Client: My target is the DNA-binding protein STK_13740 from Sulfurisphaera tokodaii. The site is a largely helical surface with adjoining loops, and my binder is a nanobody.

Target sequence: MSDEYDAELDELLRRKALEQQRKALEEQQRKAELEAKKDAILRVILTPEARQRLANVKLVKPELAEAIENQLIALAQSGRIQAPITDEELKEILAQLTNQTRKDYKITIRERGWK

Starting nanobody: QVQLQESGGGLVQPGGSLRLSCAASGFTFSWFFMYWVRQAPEKGLEWVSTISPDGQKKYYKDSVKGRFTVSRDNAKNTLYLQMNSLKPEDAAQYYCAKLELESRRRDGRSTFKIYRGQGTQVTVSS

The predicted pose of the binder on its target:
């Protein structure tokens, strides 16, 4: 049985739901704007091949890729990146952070003094 | 000079918990993203978790999400990994790591260097 008490509770709950919906939309817009800014920076600080490699990593390990992206952006914003990061440099970062036991490490190491 | 020292590993039963610590020195800890990686016998190196300099952004490998929590105390120059609901597949040598951009002035190129400690062993046995 509903009365005026139930109607006031329904109004409060509806007002709360609308507030949550508005905040969610604002958050979604903020996230999209941030992603666009990050993409613009990454296009400057990564070579096309490096960008493609990172995009492929993002398909499989999205959180690792995002962590690396944010660190690289932070370095760029501090003025520490002098030239675009090459694919080979990104491969080395990934090799130091993830599973690369298929002799990739040994090929890279032997490049200095292979014999 | 960068030094990282991991501790807190040990032997635990499946479902148990451990808290790893990494004491950092020789650099301004609060400026850097910090990483946890692990290596099990006959397996390659695995990324586990990353935390931003201010501790506000945290990233996890899918298989540990919900079970592990990374944190940092910048006043104590210490990185932490709380590991709950441990499974046999979590057994590994755990390393904290710092990725650094290293500039080479002579050839104008930049290289990245990973600094890691000696690691701490986590063993999970039934």

Consultant: Every structure and outcome here is computed rather than measured, with each effect judged by comparing predicted interfaces. Numbering runs sequentially along each chain, without an antibody scheme.

The nanobody's CDR1 and CDR2 loops meet the target helix around Ala67, Asn70 and Gln71. Its framework Leu45 and Trp47 sit by target Leu97, while CDR3 covers a hydrophobic patch including target Leu72, Ile85 and Ile93. This design begins as the current lead, on which each mutant is built.

Client: With phenylalanine in place of Thr50 and glycine in place of Lys58, would the nanobody hold on more firmly?

Consultant: No, it is predicted to hold far less firmly. In CDR2, Thr50 rests against target Ala67, and Lys58 only grazes target Glu63. The mutant has no reliable placement. A ring may be too bulky beside that helix, or glycine may loosen the backbone.

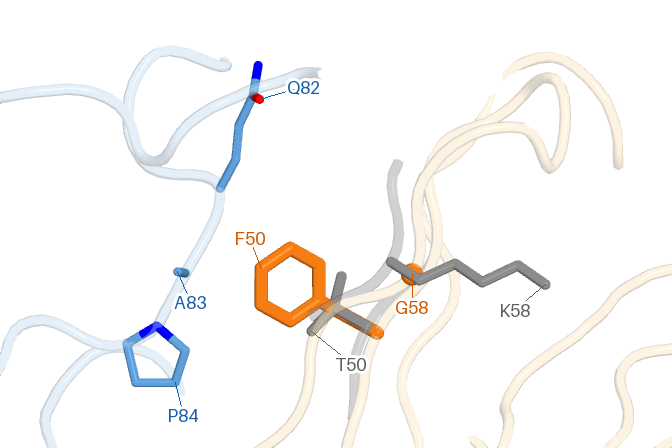
Phenylalanine in place of Thr50 and glycine in place of Lys58 (old gray, new orange), with the old binder overlaid on the new pose and target Gln82, Ala83 and Pro84 in blue. Throughout, dashed lines are the polar contacts of just the one model drawn; some don't hold up in repeat predictions, and the text doesn't count them.

Client: How do serine in place of Gln56 and arginine in place of Leu99 affect affinity?

Consultant: Predicted affinity falls sharply. Gln56 in CDR2 has no lasting contact, but Leu99 in CDR3 lies against target Gln71 and Ile93. No dependable pose emerges, possibly because a long, charged side chain fits badly there.

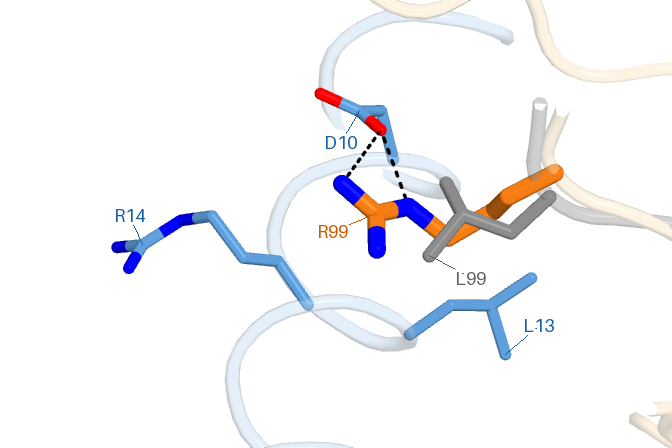
Arginine in place of Leu99, with the old binder overlaid on the new pose, and target Asp10, Leu13 and Arg14.

Client: Serine in place of Lys57 and aspartate in place of Ser110: keep or toss?

Consultant: Either, as modelled binding is about the same, so the current lead stays. Lys57 in CDR2 and Ser110 in CDR3 only skim the target. The pose shifts and Asp110 meets target Ile109, while Leu45 loses its backbone hydrogen bond to target Asn99. Gains and losses may cancel.

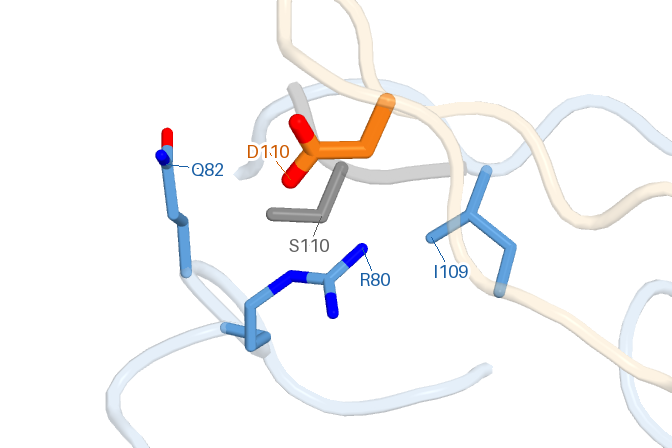
Aspartate in place of Ser110, with target Arg80, Gln82 and Ile109.

Client: Could threonine in place of Leu99 and asparagine in place of Ser110 strengthen binding?

Consultant: No, they are predicted to weaken it, and the pose becomes uncertain. Threonine is shorter and more polar than leucine, so it may cover target Ile93 poorly, though the asparagine could also contribute.

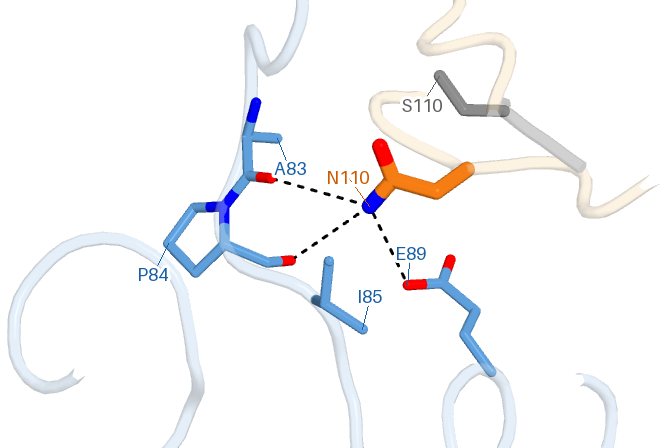
Asparagine in place of Ser110, with target Ala83, Pro84, Ile85 and Glu89.

Client: Should I expect a boost from phenylalanine in place of Leu101 and leucine in place of Ile114?

Consultant: Yes, a boost is predicted, and this CDR3 mutant becomes the current lead. Phe101 keeps the contact with target Leu75 and the backbone hydrogen bond to target Arg80, though it packs against fewer neighbours. Leu114 gives up target Leu97, but it and Phe112 gain backbone hydrogen bonds to target Gln96. The loop may sit better, although neither substitution can take sole credit.

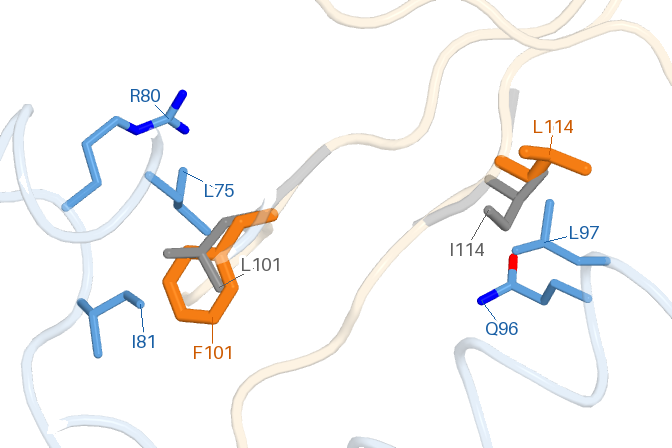
Phenylalanine in place of Leu101 and leucine in place of Ile114, with target Leu75, Arg80, Ile81, Gln96 and Leu97.

Client: Is serine in place of Lys57, with isoleucine in place of Leu99, enhancing, neutral or detrimental?

Consultant: Detrimental, by prediction. Ile99 retains the backbone hydrogen bond to target Gln71, but its packing moves from target Gln71 and Ile93 to Leu97. Phe101 also loses target Leu75. Since Ser57 appears in an earlier neutral mutant, I suspect isoleucine's different branching.

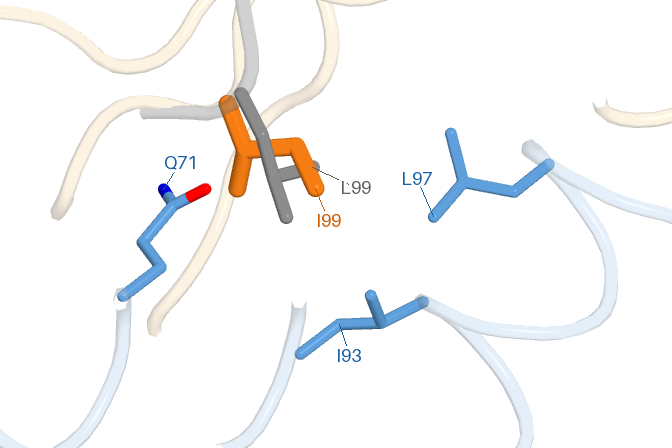
Isoleucine in place of Leu99, with target Gln71, Ile93 and Leu97.

Client: Would the grip be firmer with glutamine in place of Phe33, leucine in place of Tyr59, methionine in place of Phe101 and asparagine in place of Phe112?

Consultant: No, the computed grip is far weaker, with no trustworthy pose. Aromatic rings disappear from all three CDRs: Phe33 against target Asn70 and Gln71, Tyr59 along the same helix, Phe101 against target Leu75, and Phe112 in the hydrophobic patch. Losing so much packing is a plausible cause.

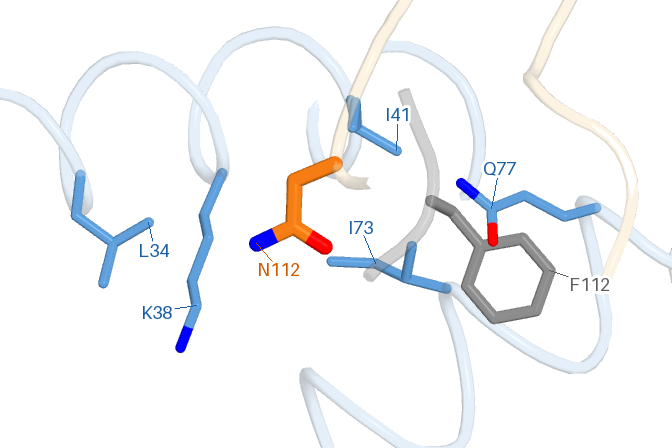
Asparagine in place of Phe112, with the old binder overlaid on the new pose, and target Leu34, Lys38, Ile41, Ile73 and Gln77.

Client: What happens to affinity with aspartate in place of Trp31 and tyrosine in place of Phe32?

Consultant: Predicted affinity increases, and both substitutions join the current lead. Neither original CDR1 residue holds a steady contact, nor does Asp31. Tyr32 adds a hydroxyl and hydrogen-bonds to target Arg80. That may explain the gain, though replacing the tryptophan could matter too.

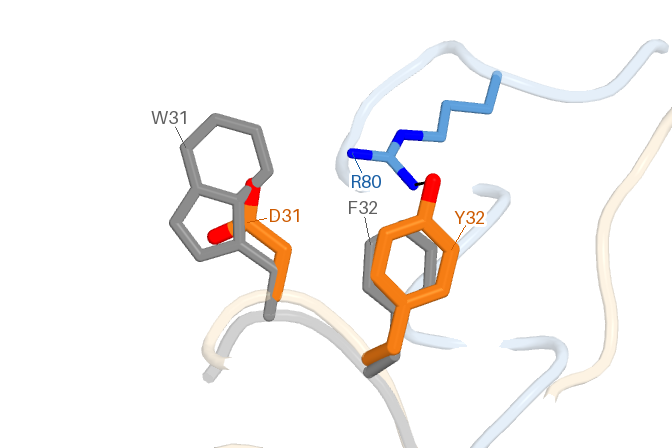
Tyrosine in place of Phe32 and aspartate in place of Trp31, with target Arg80.

Client: Do I keep or toss serine in place of Phe33 with leucine in place of Phe112?

Consultant: Toss; modelled binding is far worse. Ser33 hydrogen-bonds to target Gln71 but leaves Asn70, and Leu112 retains target Leu72 and Ile93 while losing Ile81, Glu89 and Gln96. The pose moves, and Tyr35 loses its hold on target Gln71 and Leu97. The new polar contacts apparently cannot replace the rings.

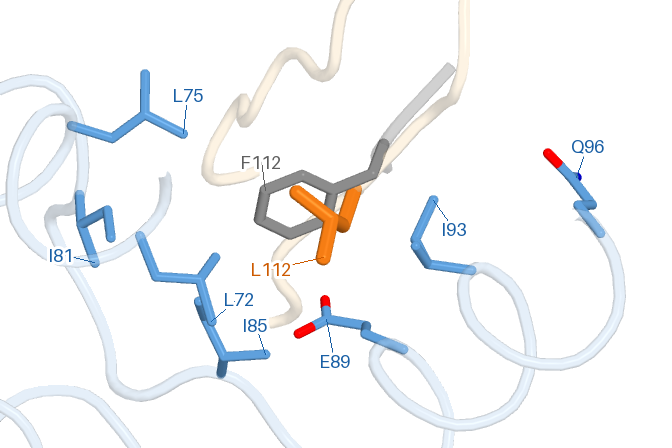
Leucine in place of Phe112, with target Leu72, Ile81, Glu89, Ile93 and their neighbours.

Client: Could arginine in place of Leu99 and leucine in place of Phe112 improve binding?

Consultant: No, a large drop is predicted, and the nanobody finds no convincing position. Both original residues press against target Ile93. Adding charge beside that hydrophobic residue while shrinking the ring probably suits it poorly.

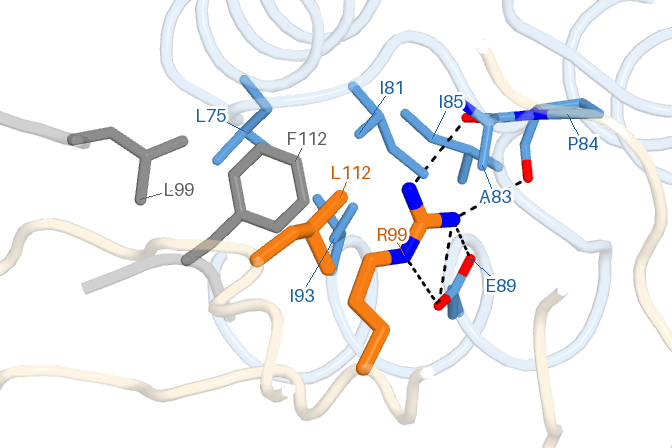
Leucine in place of Phe112 and arginine in place of Leu99, with target Leu75, Ile81, Ile85, Ile93 and their neighbours.

Client: Should I expect a gain from valine in place of Tyr35 and leucine in place of Tyr59?

Consultant: No, expect a steep decline, with no reliable pose. Tyr35 hydrogen-bonds to target Gln71 and touches Leu97, while Tyr59 lies along the target helix and hydrogen-bonds to its Asn70. The replacements have less reach and no hydroxyl, which may account for the loss.

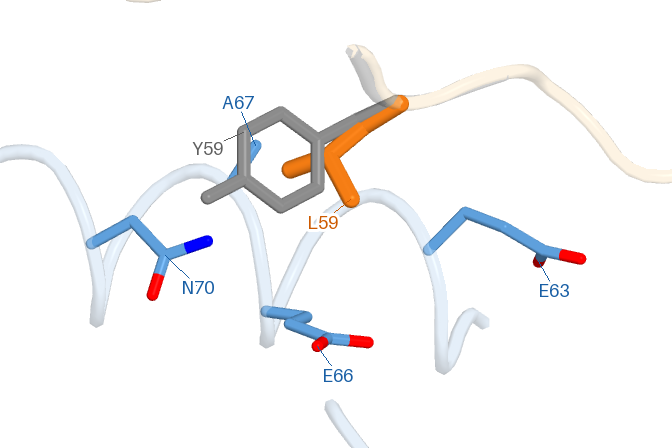
Leucine in place of Tyr59, with the old binder overlaid on the new pose, and target Glu63, Glu66, Ala67 and Asn70.

Client: How would you classify tyrosine in place of Phe33 with tryptophan in place of Tyr35?

Consultant: Neutral in the prediction, so neither is carried forward. Tyr33 keeps the old contacts and adds target Ala74. Trp35 preserves the hydrogen bond to target Gln71 and also reaches Ala67 and Ile68. Other aromatics seem tolerated here, but the added contact brings no clear benefit.

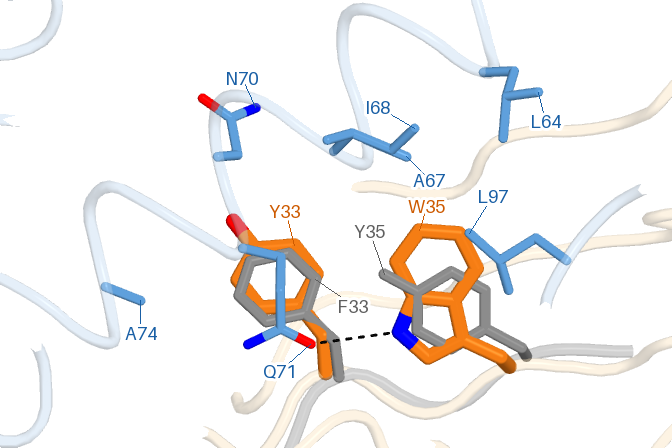
Tryptophan in place of Tyr35 and tyrosine in place of Phe33, with target Ala67, Ile68, Gln71, Ala74 and their neighbours.

Client: Would it hold more firmly with serine in place of Arg106, glycine in place of Ser110, arginine in place of Thr111 and arginine in place of Lys113?

Consultant: Yes, slightly more firmly as modelled, and all four CDR3 substitutions enter the current lead. Where Thr111 only brushes target Glu92, Arg111 forms a salt bridge with target Glu89 and hydrogen-bonds to the target backbone at Ala83 and Pro84. Position 110 switches its backbone hydrogen bond from target Glu89 to Glu92, while positions 106 and 113 still make little or no contact. Arg111 looks the likeliest contributor, but it is not tested alone.

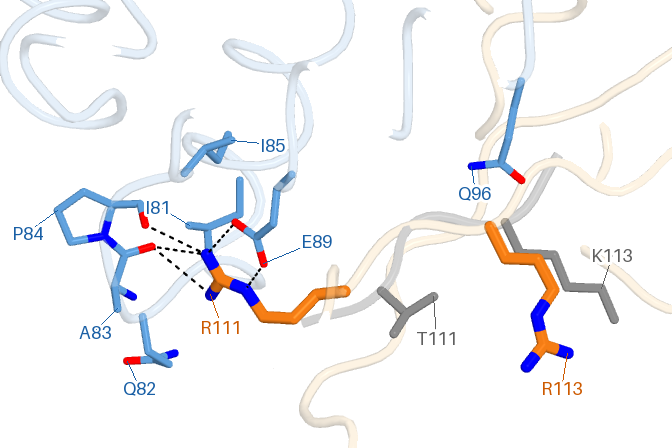
Arginine in place of both Thr111 and Lys113, with target Ala83, Pro84, Glu89, Gln96 and their neighbours.

Client: What is the effect of glutamate in place of Lys57 and glutamine in place of Arg113?

Consultant: There is no discernible change in predicted affinity, and the current lead stands. Both positions are marginal, near target Asn70 and Gln96 respectively, which may explain their tolerance. Framework Glu42 gains salt bridges to target Arg102 and Lys106, without evident benefit.

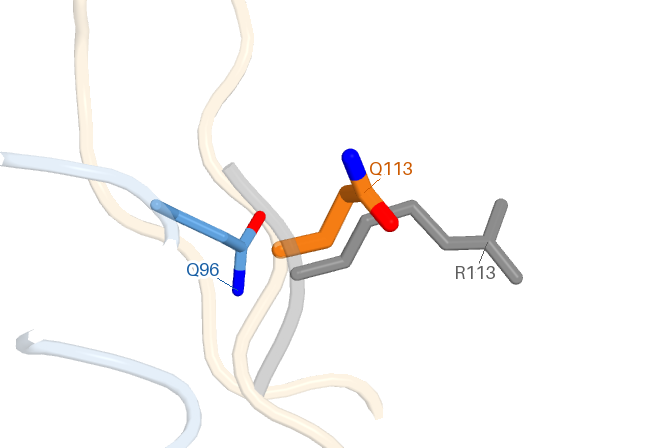
Glutamine in place of Arg113, with target Gln96.

Client: Asparagine in place of each of Phe33, Lys58 and Arg113, plus leucine in place of Phe112: keep or toss?

Consultant: Toss; computed binding worsens greatly and the pose is unresolved. Lys58 and Arg113 hardly reach the target, so the likelier cause is losing Phe33 from target Asn70 and Gln71, Phe112 from the hydrophobic patch, or both.

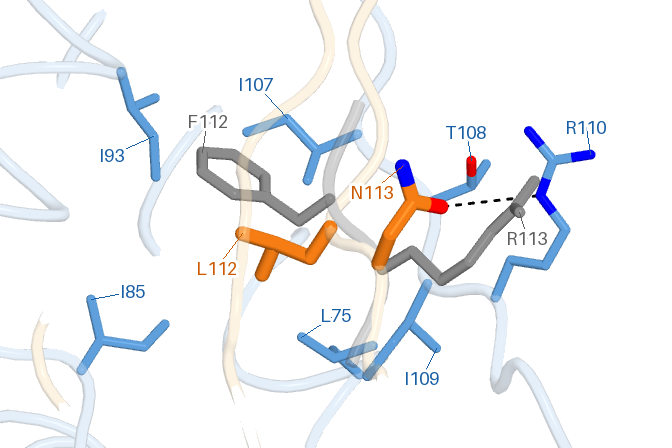
Leucine in place of Phe112 and asparagine in place of Arg113, with the old binder overlaid on the new pose, and target residues including Leu75, Ile85, Ile93 and Ile109.

Client: Could lysine in place of Arg109 and tyrosine in place of Phe112 boost binding?

Consultant: No, binding is expected to stay level, so neither is adopted. Position 109 loses only faint contacts with target Glu89 and Glu92. In a shifted pose, Tyr112 leaves target Leu72 and Leu75, keeps Ile85 and Ile93, and hydrogen-bonds to the target backbone at Gln82. Retaining a ring may preserve enough packing.

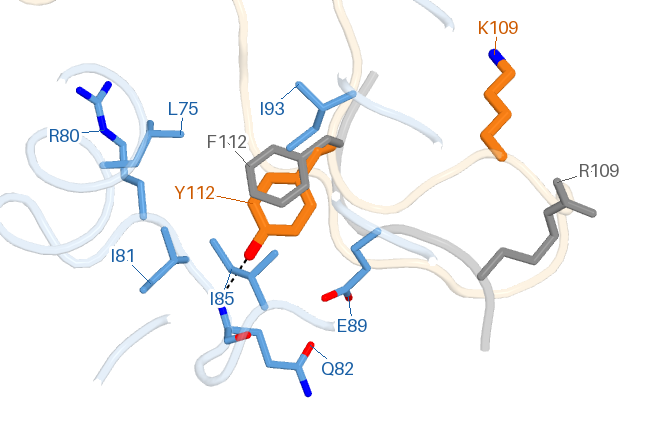
Tyrosine in place of Phe112 and lysine in place of Arg109, with target Gln82, Ile85, Glu89, Ile93 and their neighbours.

Client: Should I expect serine in place of Phe33 and phenylalanine in place of Arg109 to help?

Consultant: No, a large decline is predicted, with no credible pose. Arg109 is peripheral, whereas Phe33 covers target Asn70 and Gln71. Every mutant lacking a ring at position 33 fares far worse, which points to that loss, although each carries other substitutions.

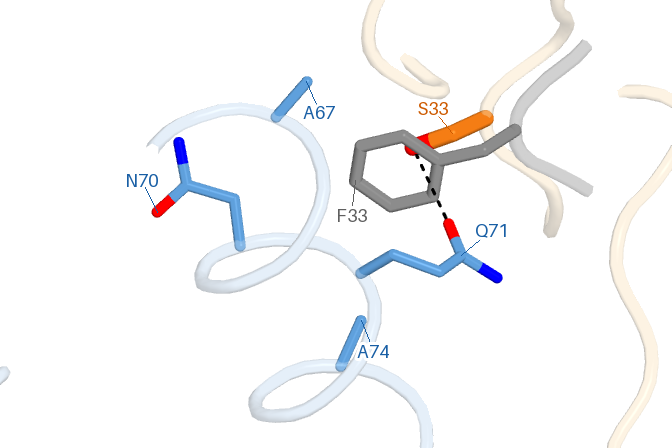
Serine in place of Phe33, with target Ala67, Asn70, Gln71 and Ala74.

Client: Which design comes out best overall?

Consultant: The current lead, carrying Asp31, Tyr32, Phe101, Ser106, Gly110, Arg111, Arg113 and Leu114. Its predicted binding is far better than the starting nanobody's, and its interface is modelled with confidence.

Final sequence: QVQLQESGGGLVQPGGSLRLSCAASGFTFSDYFMYWVRQAPEKGLEWVSTISPDGQKKYYKDSVKGRFTVSRDNAKNTLYLQMNSLKPEDAAQYYCAKLEFESRRSDGRGRFRLYRGQGTQVTVSS

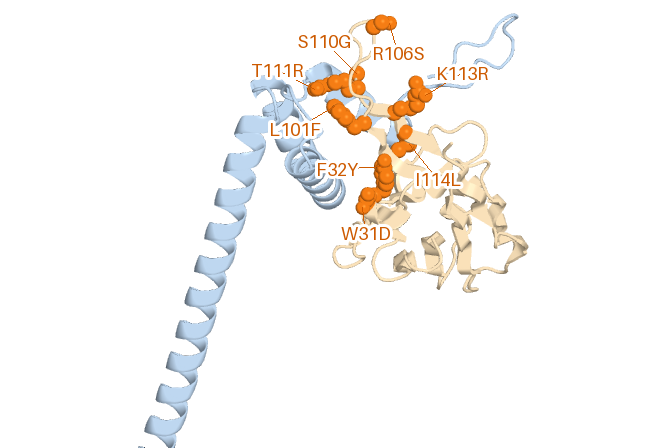
The whole final complex, with the target pale blue, the binder pale orange and side chains that differ from the start as orange spheres.

Client: So what does this target want from a binder?

Consultant: Along the target helix bearing Asn70 and Gln71, the predictions favor aromatics at nanobody positions 33, 35 and 59, with hydrogen-bonding groups on the latter two. Over the hydrophobic patch they favor leucine at 99, phenylalanine or tyrosine at 112, and Phe101 paired with Leu114. Nanobody Leu45, Trp47, Tyr60 and Lys65 also support the interface, though alternatives there are untested.

At the rim, polar partners appear useful: Arg111 for target Glu89, and Glu100 for target Arg80. Tyr32 may help too, but its hydrogen bond does not persist in the final model.

Because the substitutions come in groups, individual preferences remain inferences. With that caution, the predictions argue against removing the rings at 33, 35, 59 or 112, putting a bulky residue at 50, or giving position 99 a charged or beta-branched side chain.